# Substitutions in a minibinder against UPF0102 protein DRH26_12760

The target was the bacterial UPF0102 protein DRH26_12760.

Target sequence: MTNRNQKIGQTGEKAAAQFLCRNGYTLLEQNYRAPFAEIDIIAKEGNCICFIEVKTRTSLKRGLPRESVHHVKQQKIISGASFYLKEKKIFNHQVRFDVIDIIFTSETPEITLIRNAFGTV

Starting binder sequence: MTIKEFAKKSLELLKNNKDSSEIVPDIAVAGGEIILETGDEEFKKIFKSLIKEMLDGRKDKYKEILEKLQ

This is the structural model for those sequences.
């Protein structure tokens, strides 16, 4: 069970990264570890640094919408993003928090990018 | 990491992996960090071509790009 879940998660994160590359993103980090959070992908789209949570599912019951990144987890990702920006001394970029939702119900995964999924204003 | 080191490591990863699509994210992050640190616009253009050729499976083309960077 644990190995199967790890493979699905690892496959999903890899698929998300490839999707981002095909869609004009510059990848900056995978599995970034801040003191109290892990951020799945950090990438740049134009002048925007995007902090991206990857959600993988094996059924059409994909759980809740993008709001299913629970409030506590959202705050951890936002805190980790602040740590990343300070560590890299990034001060002149827009910041965005995105979700990539991946559904493995067939051999071809269904990938949805939800821009600005949380953390706005 | 320097661009020469990036090219050498990327060629080693590609030699050890039959399916280049599995390692594209790792190579993409390494190059993206160089772009972020240096702001090198010439490398940025070459790098975007490299990633496109790798995702398209064009082995002759992406090997040539990497060898010229080495």
């Amino acid at each position: 069970m644990t190995n199967r879940n790890q493979k699905i998660g690892q496959t999903g994160e890899k698929a998300a990264a490839q999707f981002l590359c095909r869609n004009g993103y510059t990848l900056l980090e995978q599995n970034y570890r801040a003191p109290f959070a892990e951020i799945d992908i950090i990438a740049k789209e134009g002048n925007c640094i995007c902090f991206i949570e990857v959600k993988t599912r094996t059924s059409l019951k994909r759980g809740l919408p993008r709001e299913s990144v629970h409030h506590v987890k959202q705050q951890k990702i936002i805190s980790g993003a602040s740590f990343y920006l300070k560590e890299k001394k990034i001060f002149n970029h827009q910041v965005r928090f995105d979700v990539i939702d991946i559904i493995f119900t067939s051999e071809t995964p269904e990938i949805t990018l939800i821009r600005n999924a949380f953390g706005t204003v | 990491m320097t661009i020469k080191e990036f090219a050498k490591k990327s060629l080693e990863l590609l030699k050890n992996n039959k399916d280049s699509s599995e390692i594209v994210p790792d190579i993409a992050v390494a190059g993206g960090e160089i772009i972020l640190e240096t702001g090198d616009e010439e490398f940025k253009k070459i790098f975007k071509s490299l990633i496109k050729e790798m995702l398209d499976g064009r082995k002759d083309k992406y090997k040539e790009i990497l060898e010229k960077l080495q």

All structures were computed, so every effect on binding is a prediction rather than a measurement.

## 1. E33P and L55I

With E33P and L55I, the modelled interface improved greatly, and this design became the parent sequence. In binder helix 2, E33 had sat near the target's E29, whereas proline packed against target L28. In helix 3, I55 kept contact with target C21 and R22 but lost Q18 and a backbone hydrogen bond to R22. Relief of charge repulsion plausibly drove the gain, although neither substitution was tested alone.

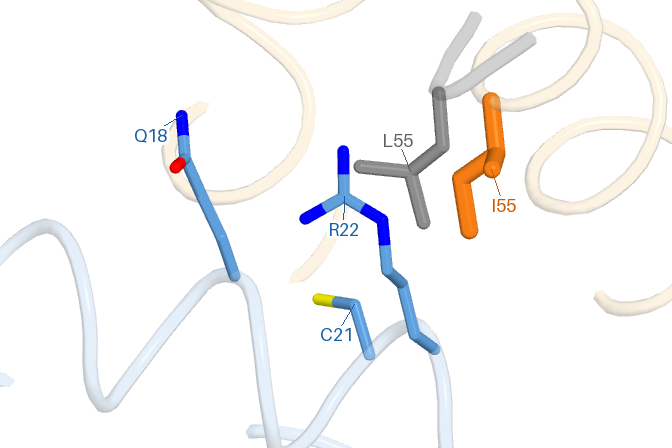
L55I beside target Q18, C21 and R22, with the old side chain gray, the new one orange and target residues blue. In every panel, a dashed line is a polar contact in that particular model; the discussion ignores those that don't recur across predictions.

## 2. A28I and E37D

A28I with E37D was expected to reduce affinity sharply. Binder A28 had rested on target L27, while E37 had made no stable contact. The variant could not be placed reliably, perhaps because branched isoleucine needed more room than alanine.

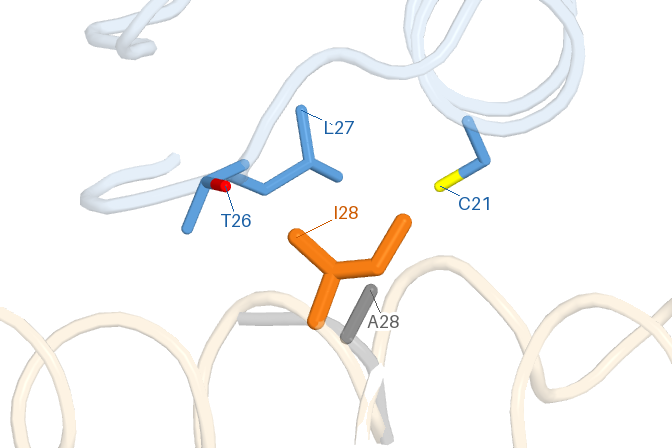
A28I overlaid on the parent pose, with target C21, T26 and L27.

## 3. E22H and P33I

The modelled interface deteriorated severely with E22H and P33I, leaving no dependable binding mode. The substitutions removed the glutamate that paired with target K14 and the proline that lay against target L28; either loss could have been responsible.

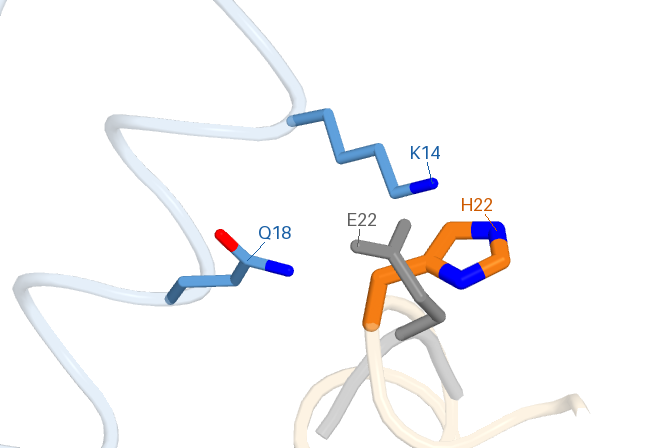
E22H overlaid on the parent pose, with target K14 and Q18.

## 4. K44E and I55L

K44E and the reversion I55L were expected to enhance affinity, and both were carried forward. Binder position 44, previously without a stable contact, now grazed the target's T26 and K44. Leucine met target C21 and R22, as isoleucine had. Better charge matching or a better-fitting leucine may have helped, but the contacts changed too little to tell.

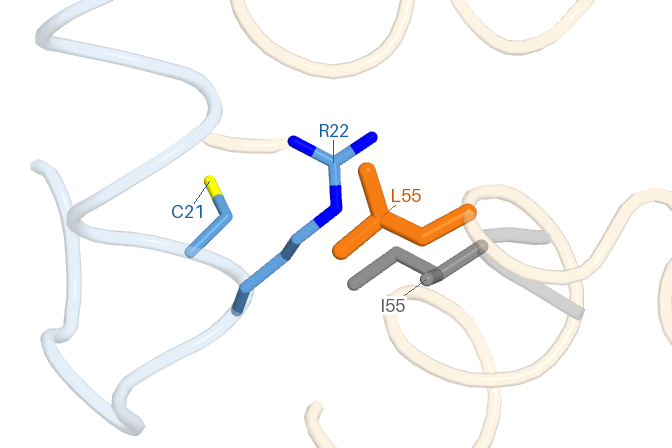
I55L beside target C21 and R22.

## 5. V29M and I51V

Combining V29M with I51V caused a large deterioration in the modelled interface. Methionine added target Q30 to valine's contacts with L27, L28 and E29, and the shorter V51 still reached target C21. Binder E44 gained a salt bridge to target K44, while binder L36 lost target I90. These modest shifts did not readily explain the size of the decline.

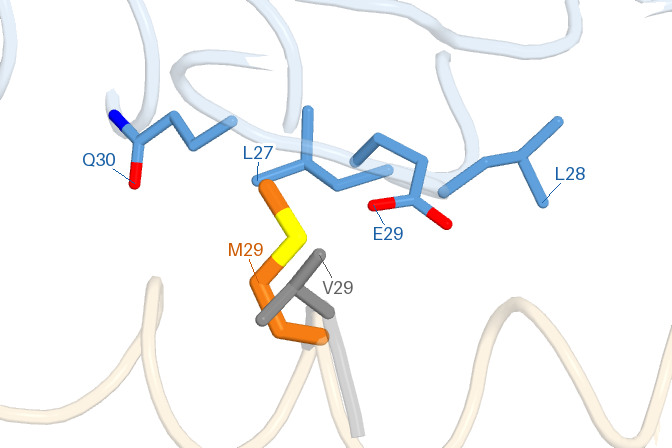
V29M beside target L27, L28, E29 and Q30.

## 6. V29S and G32M

A steep reduction in affinity was predicted for V29S with G32M, and the binder's placement became uncertain. Serine offered less nonpolar surface to the target strand that valine had covered. Binder G32 had skimmed target T26, L27 and L28, so a long side chain there may have held the helix away.

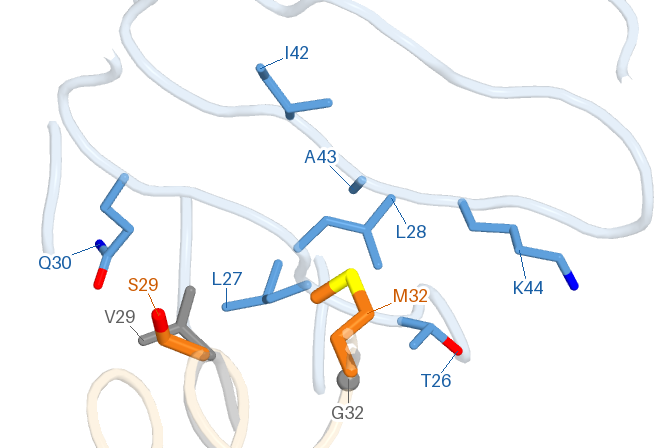
V29S and G32M overlaid on the parent pose, with target T26, L27, L28, Q30, I42, A43 and K44.

## 7. P33Y and L36M

P33Y and L36M were expected to reduce affinity substantially. Tyrosine kept proline's contact with target L28, reached K88, and hydrogen-bonded to E29, Y84 and the L28 backbone. M36 retained target L28 and I90 and added K44, while binder P25 lost target Q18. The richer contacts did not account for the outcome, though confining larger, more flexible side chains may have been costly.

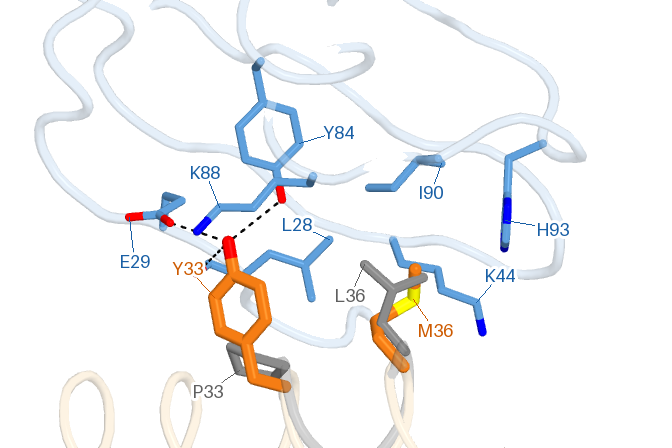
P33Y and L36M among target L28, E29, K44, Y84, K88, I90 and H93.

## 8. E22Y and I51E

After E22Y and I51E, the modelled interface deteriorated markedly, and no reliable complex emerged. Tyrosine could not reproduce glutamate's salt bridge to target K14, and I51E put a charge where a hydrophobic side chain had covered target C21. Both were plausible liabilities.

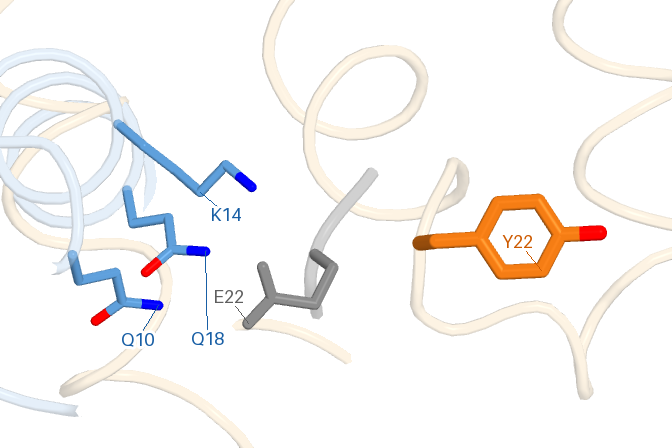
E22Y overlaid on the parent pose, with target Q10, K14 and Q18.

## 9. F47Y and I51M

F47Y and I51M improved the modelled interface and entered the parent sequence. Phenylalanine had made no lasting contact, but tyrosine lay against target T26 and hydrogen-bonded to the backbone of L27. M51 preserved the contact with target C21.

Elsewhere, binder I35 met target T26, binder E44 formed a salt bridge with target K44, and binder K48 bonded to the backbone of target G24, although binder V29 lost target L27. The added hydroxyl may have anchored helix 3 to the strand, but its contribution was not separated from methionine's.

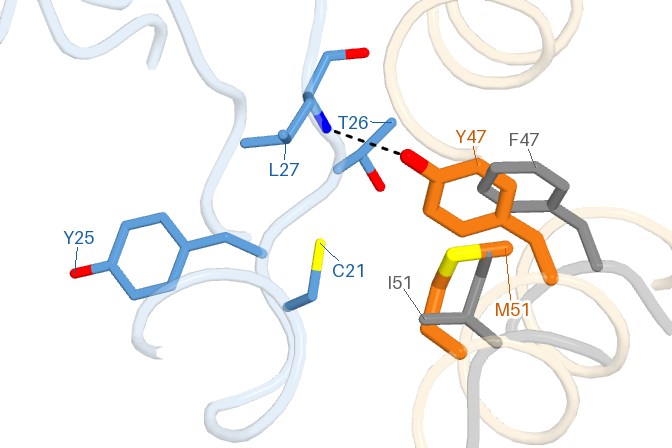
F47Y and I51M beside target C21, Y25, T26 and L27.

## 10. A28W and I35T

Predicted affinity fell sharply with A28W and I35T, and no trustworthy pose was obtained. Tryptophan probably could not fit where alanine had met target L27. Threonine also offered a smaller, more polar partner for target T26 than isoleucine had.

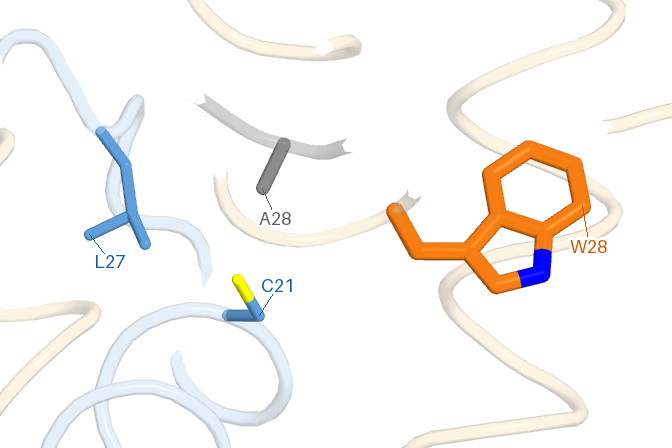
A28W overlaid on the parent pose, with target C21 and L27.

## 11. P25Y and E44D

P25Y with E44D was expected to reduce affinity greatly, and the binding geometry was unresolved. Compact P25 had fitted against target A17 and Q18, where an aromatic ring may have been too bulky. Aspartate retained the charge that had paired with target K44 but shortened its reach.

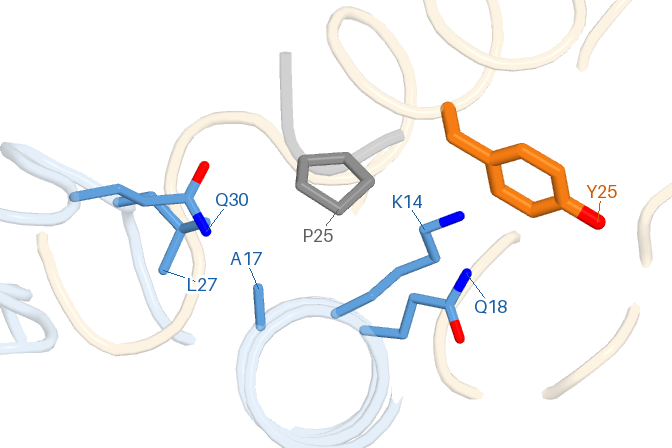
P25Y overlaid on the parent pose, with target K14, A17, Q18, L27 and Q30.

## 12. V24I and A28S

The modelled interface deteriorated with V24I and A28S. Isoleucine maintained valine's contact with target C21, and serine stayed on target L27 while adding a hydrogen bond to its backbone. However, binder Y47 lost its own bond to that backbone, and binder I35 and K48 lost packing against target T26 and G24, respectively. Serine may have competed with tyrosine for the same partner.

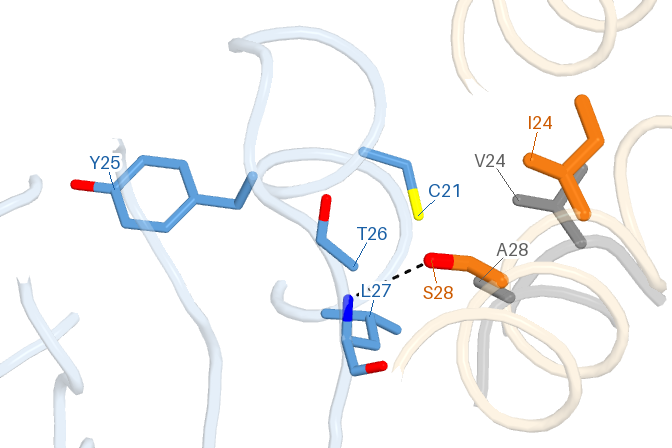
V24I and A28S beside target C21, Y25, T26 and L27.

## 13. F43Y and K52L

F43Y and K52L left predicted affinity essentially unchanged, and neither was retained. Binder position 43 had no stable target contact with either ring. Leucine packed against target R22, which lysine had only brushed, but this extra contact brought no evident benefit.

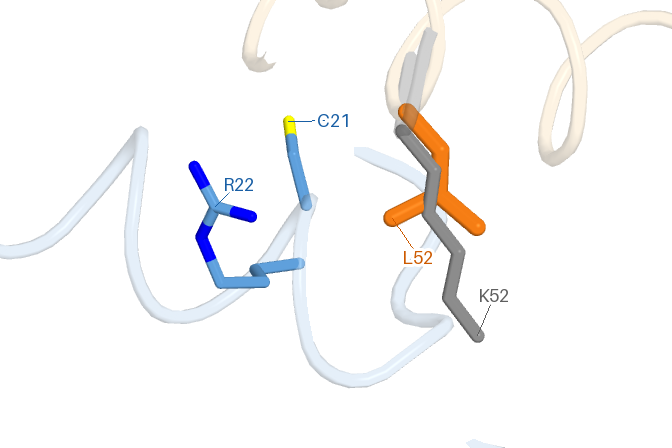
K52L beside target C21 and R22.

## 14. V29L and Y47V

The modelled interface held roughly steady with V29L and Y47V, so the parent sequence was kept. Leucine added target L27 and Q30 to valine's contacts with L28 and E29. V47 gave up tyrosine's packing and hydrogen bond, and binder P33 lost target L28. Gains and losses may have cancelled, or Y47 may have mattered less than its contacts implied.

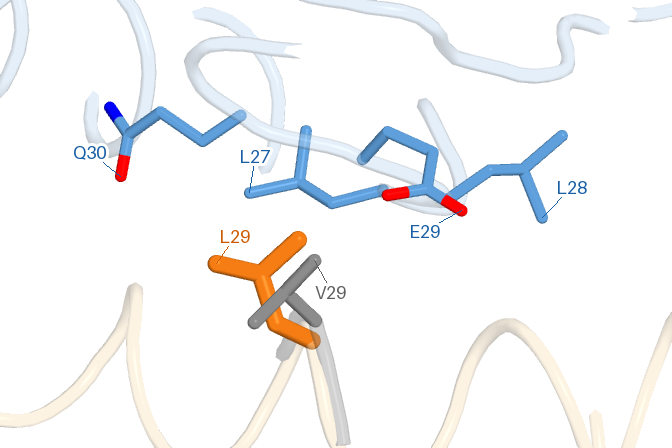
V29L beside target L27, L28, E29 and Q30.

## 15. A28F and V29I

A large reduction in affinity was expected from A28F and V29I. Phenylalanine reached target C21 as well as L27, and isoleucine added target L27. Meanwhile, binder S21 lost its backbone hydrogen bond to target Q18, and binder V24 and P25 lost target C21 and A17, respectively. The ring may have wedged this end of helix 2 away from the target helix.

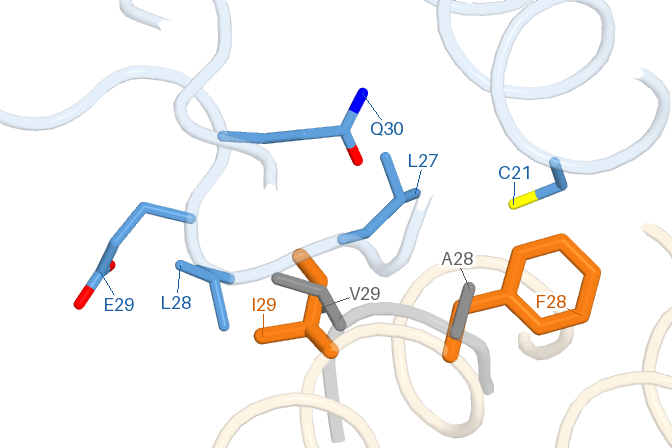
A28F and V29I beside target C21, L27, L28, E29 and Q30.

## 16. E44K and D56E

E44K with D56E had little effect on predicted affinity and was not adopted. Salt bridges to target K44 and R22 both disappeared, and the new lysine sat near the like-charged target K44. Binder V29 and L36 gained packing on target L27 and K44, respectively. Either this compensated or the bridges contributed little, as is common for exposed ion pairs.

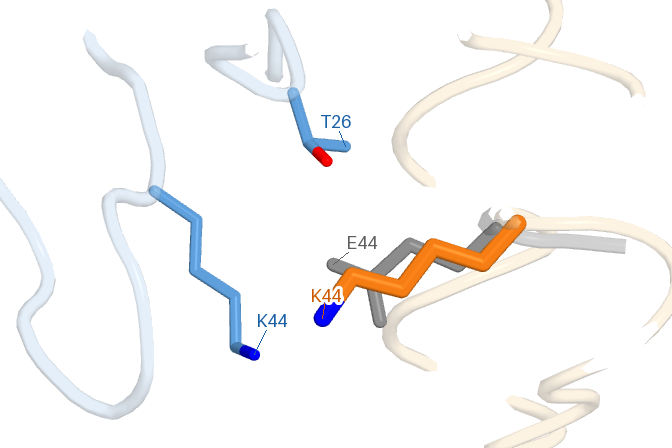
Binder E44K beside target T26 and K44.

## Final design and interface preferences

Design 9 was the best overall. It differed from the start by E33P, K44E, F47Y and I51M, and its confidently modelled interface was greatly improved.

Final binder sequence: MTIKEFAKKSLELLKNNKDSSEIVPDIAVAGGPIILETGDEEFEKIYKSLMKEMLDGRKDKYKEILEKLQ

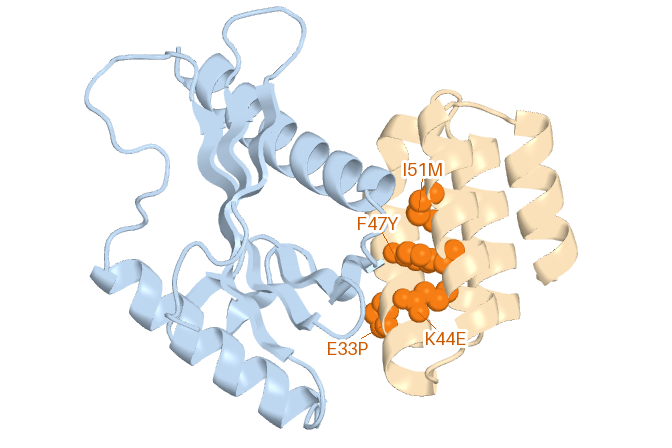
The final complex, with the target pale blue, the binder pale orange and side chains differing from the start as orange spheres.

The predictions favored a compact face on binder helix 2: P25 against target A17 and Q18, A28 against target L27, G32 beside the strand, and uncharged P33 against target L28. Aliphatic residues surrounded it, with valine or possibly leucine at binder position 29, and L36 against target L28 and I90. Binder V24, M51 and L55 supplied hydrophobic cover for target C21.

Among polar contacts, the favored design bonded binder Y47 and K48 to the target backbone, although Y47 was replaceable alongside V29L. Both designs that removed binder E22, the partner of target K14, fared much worse, whereas the salt bridges from binder E44 and D56 appeared dispensable.

The predictions disfavored bulk at binder positions 25, 32 and 33, valine or glutamate at 51, and most consistently anything larger than alanine at 28. Additional contacts alone did not ensure improvement. Because substitutions were always paired, each positional preference remains an inference.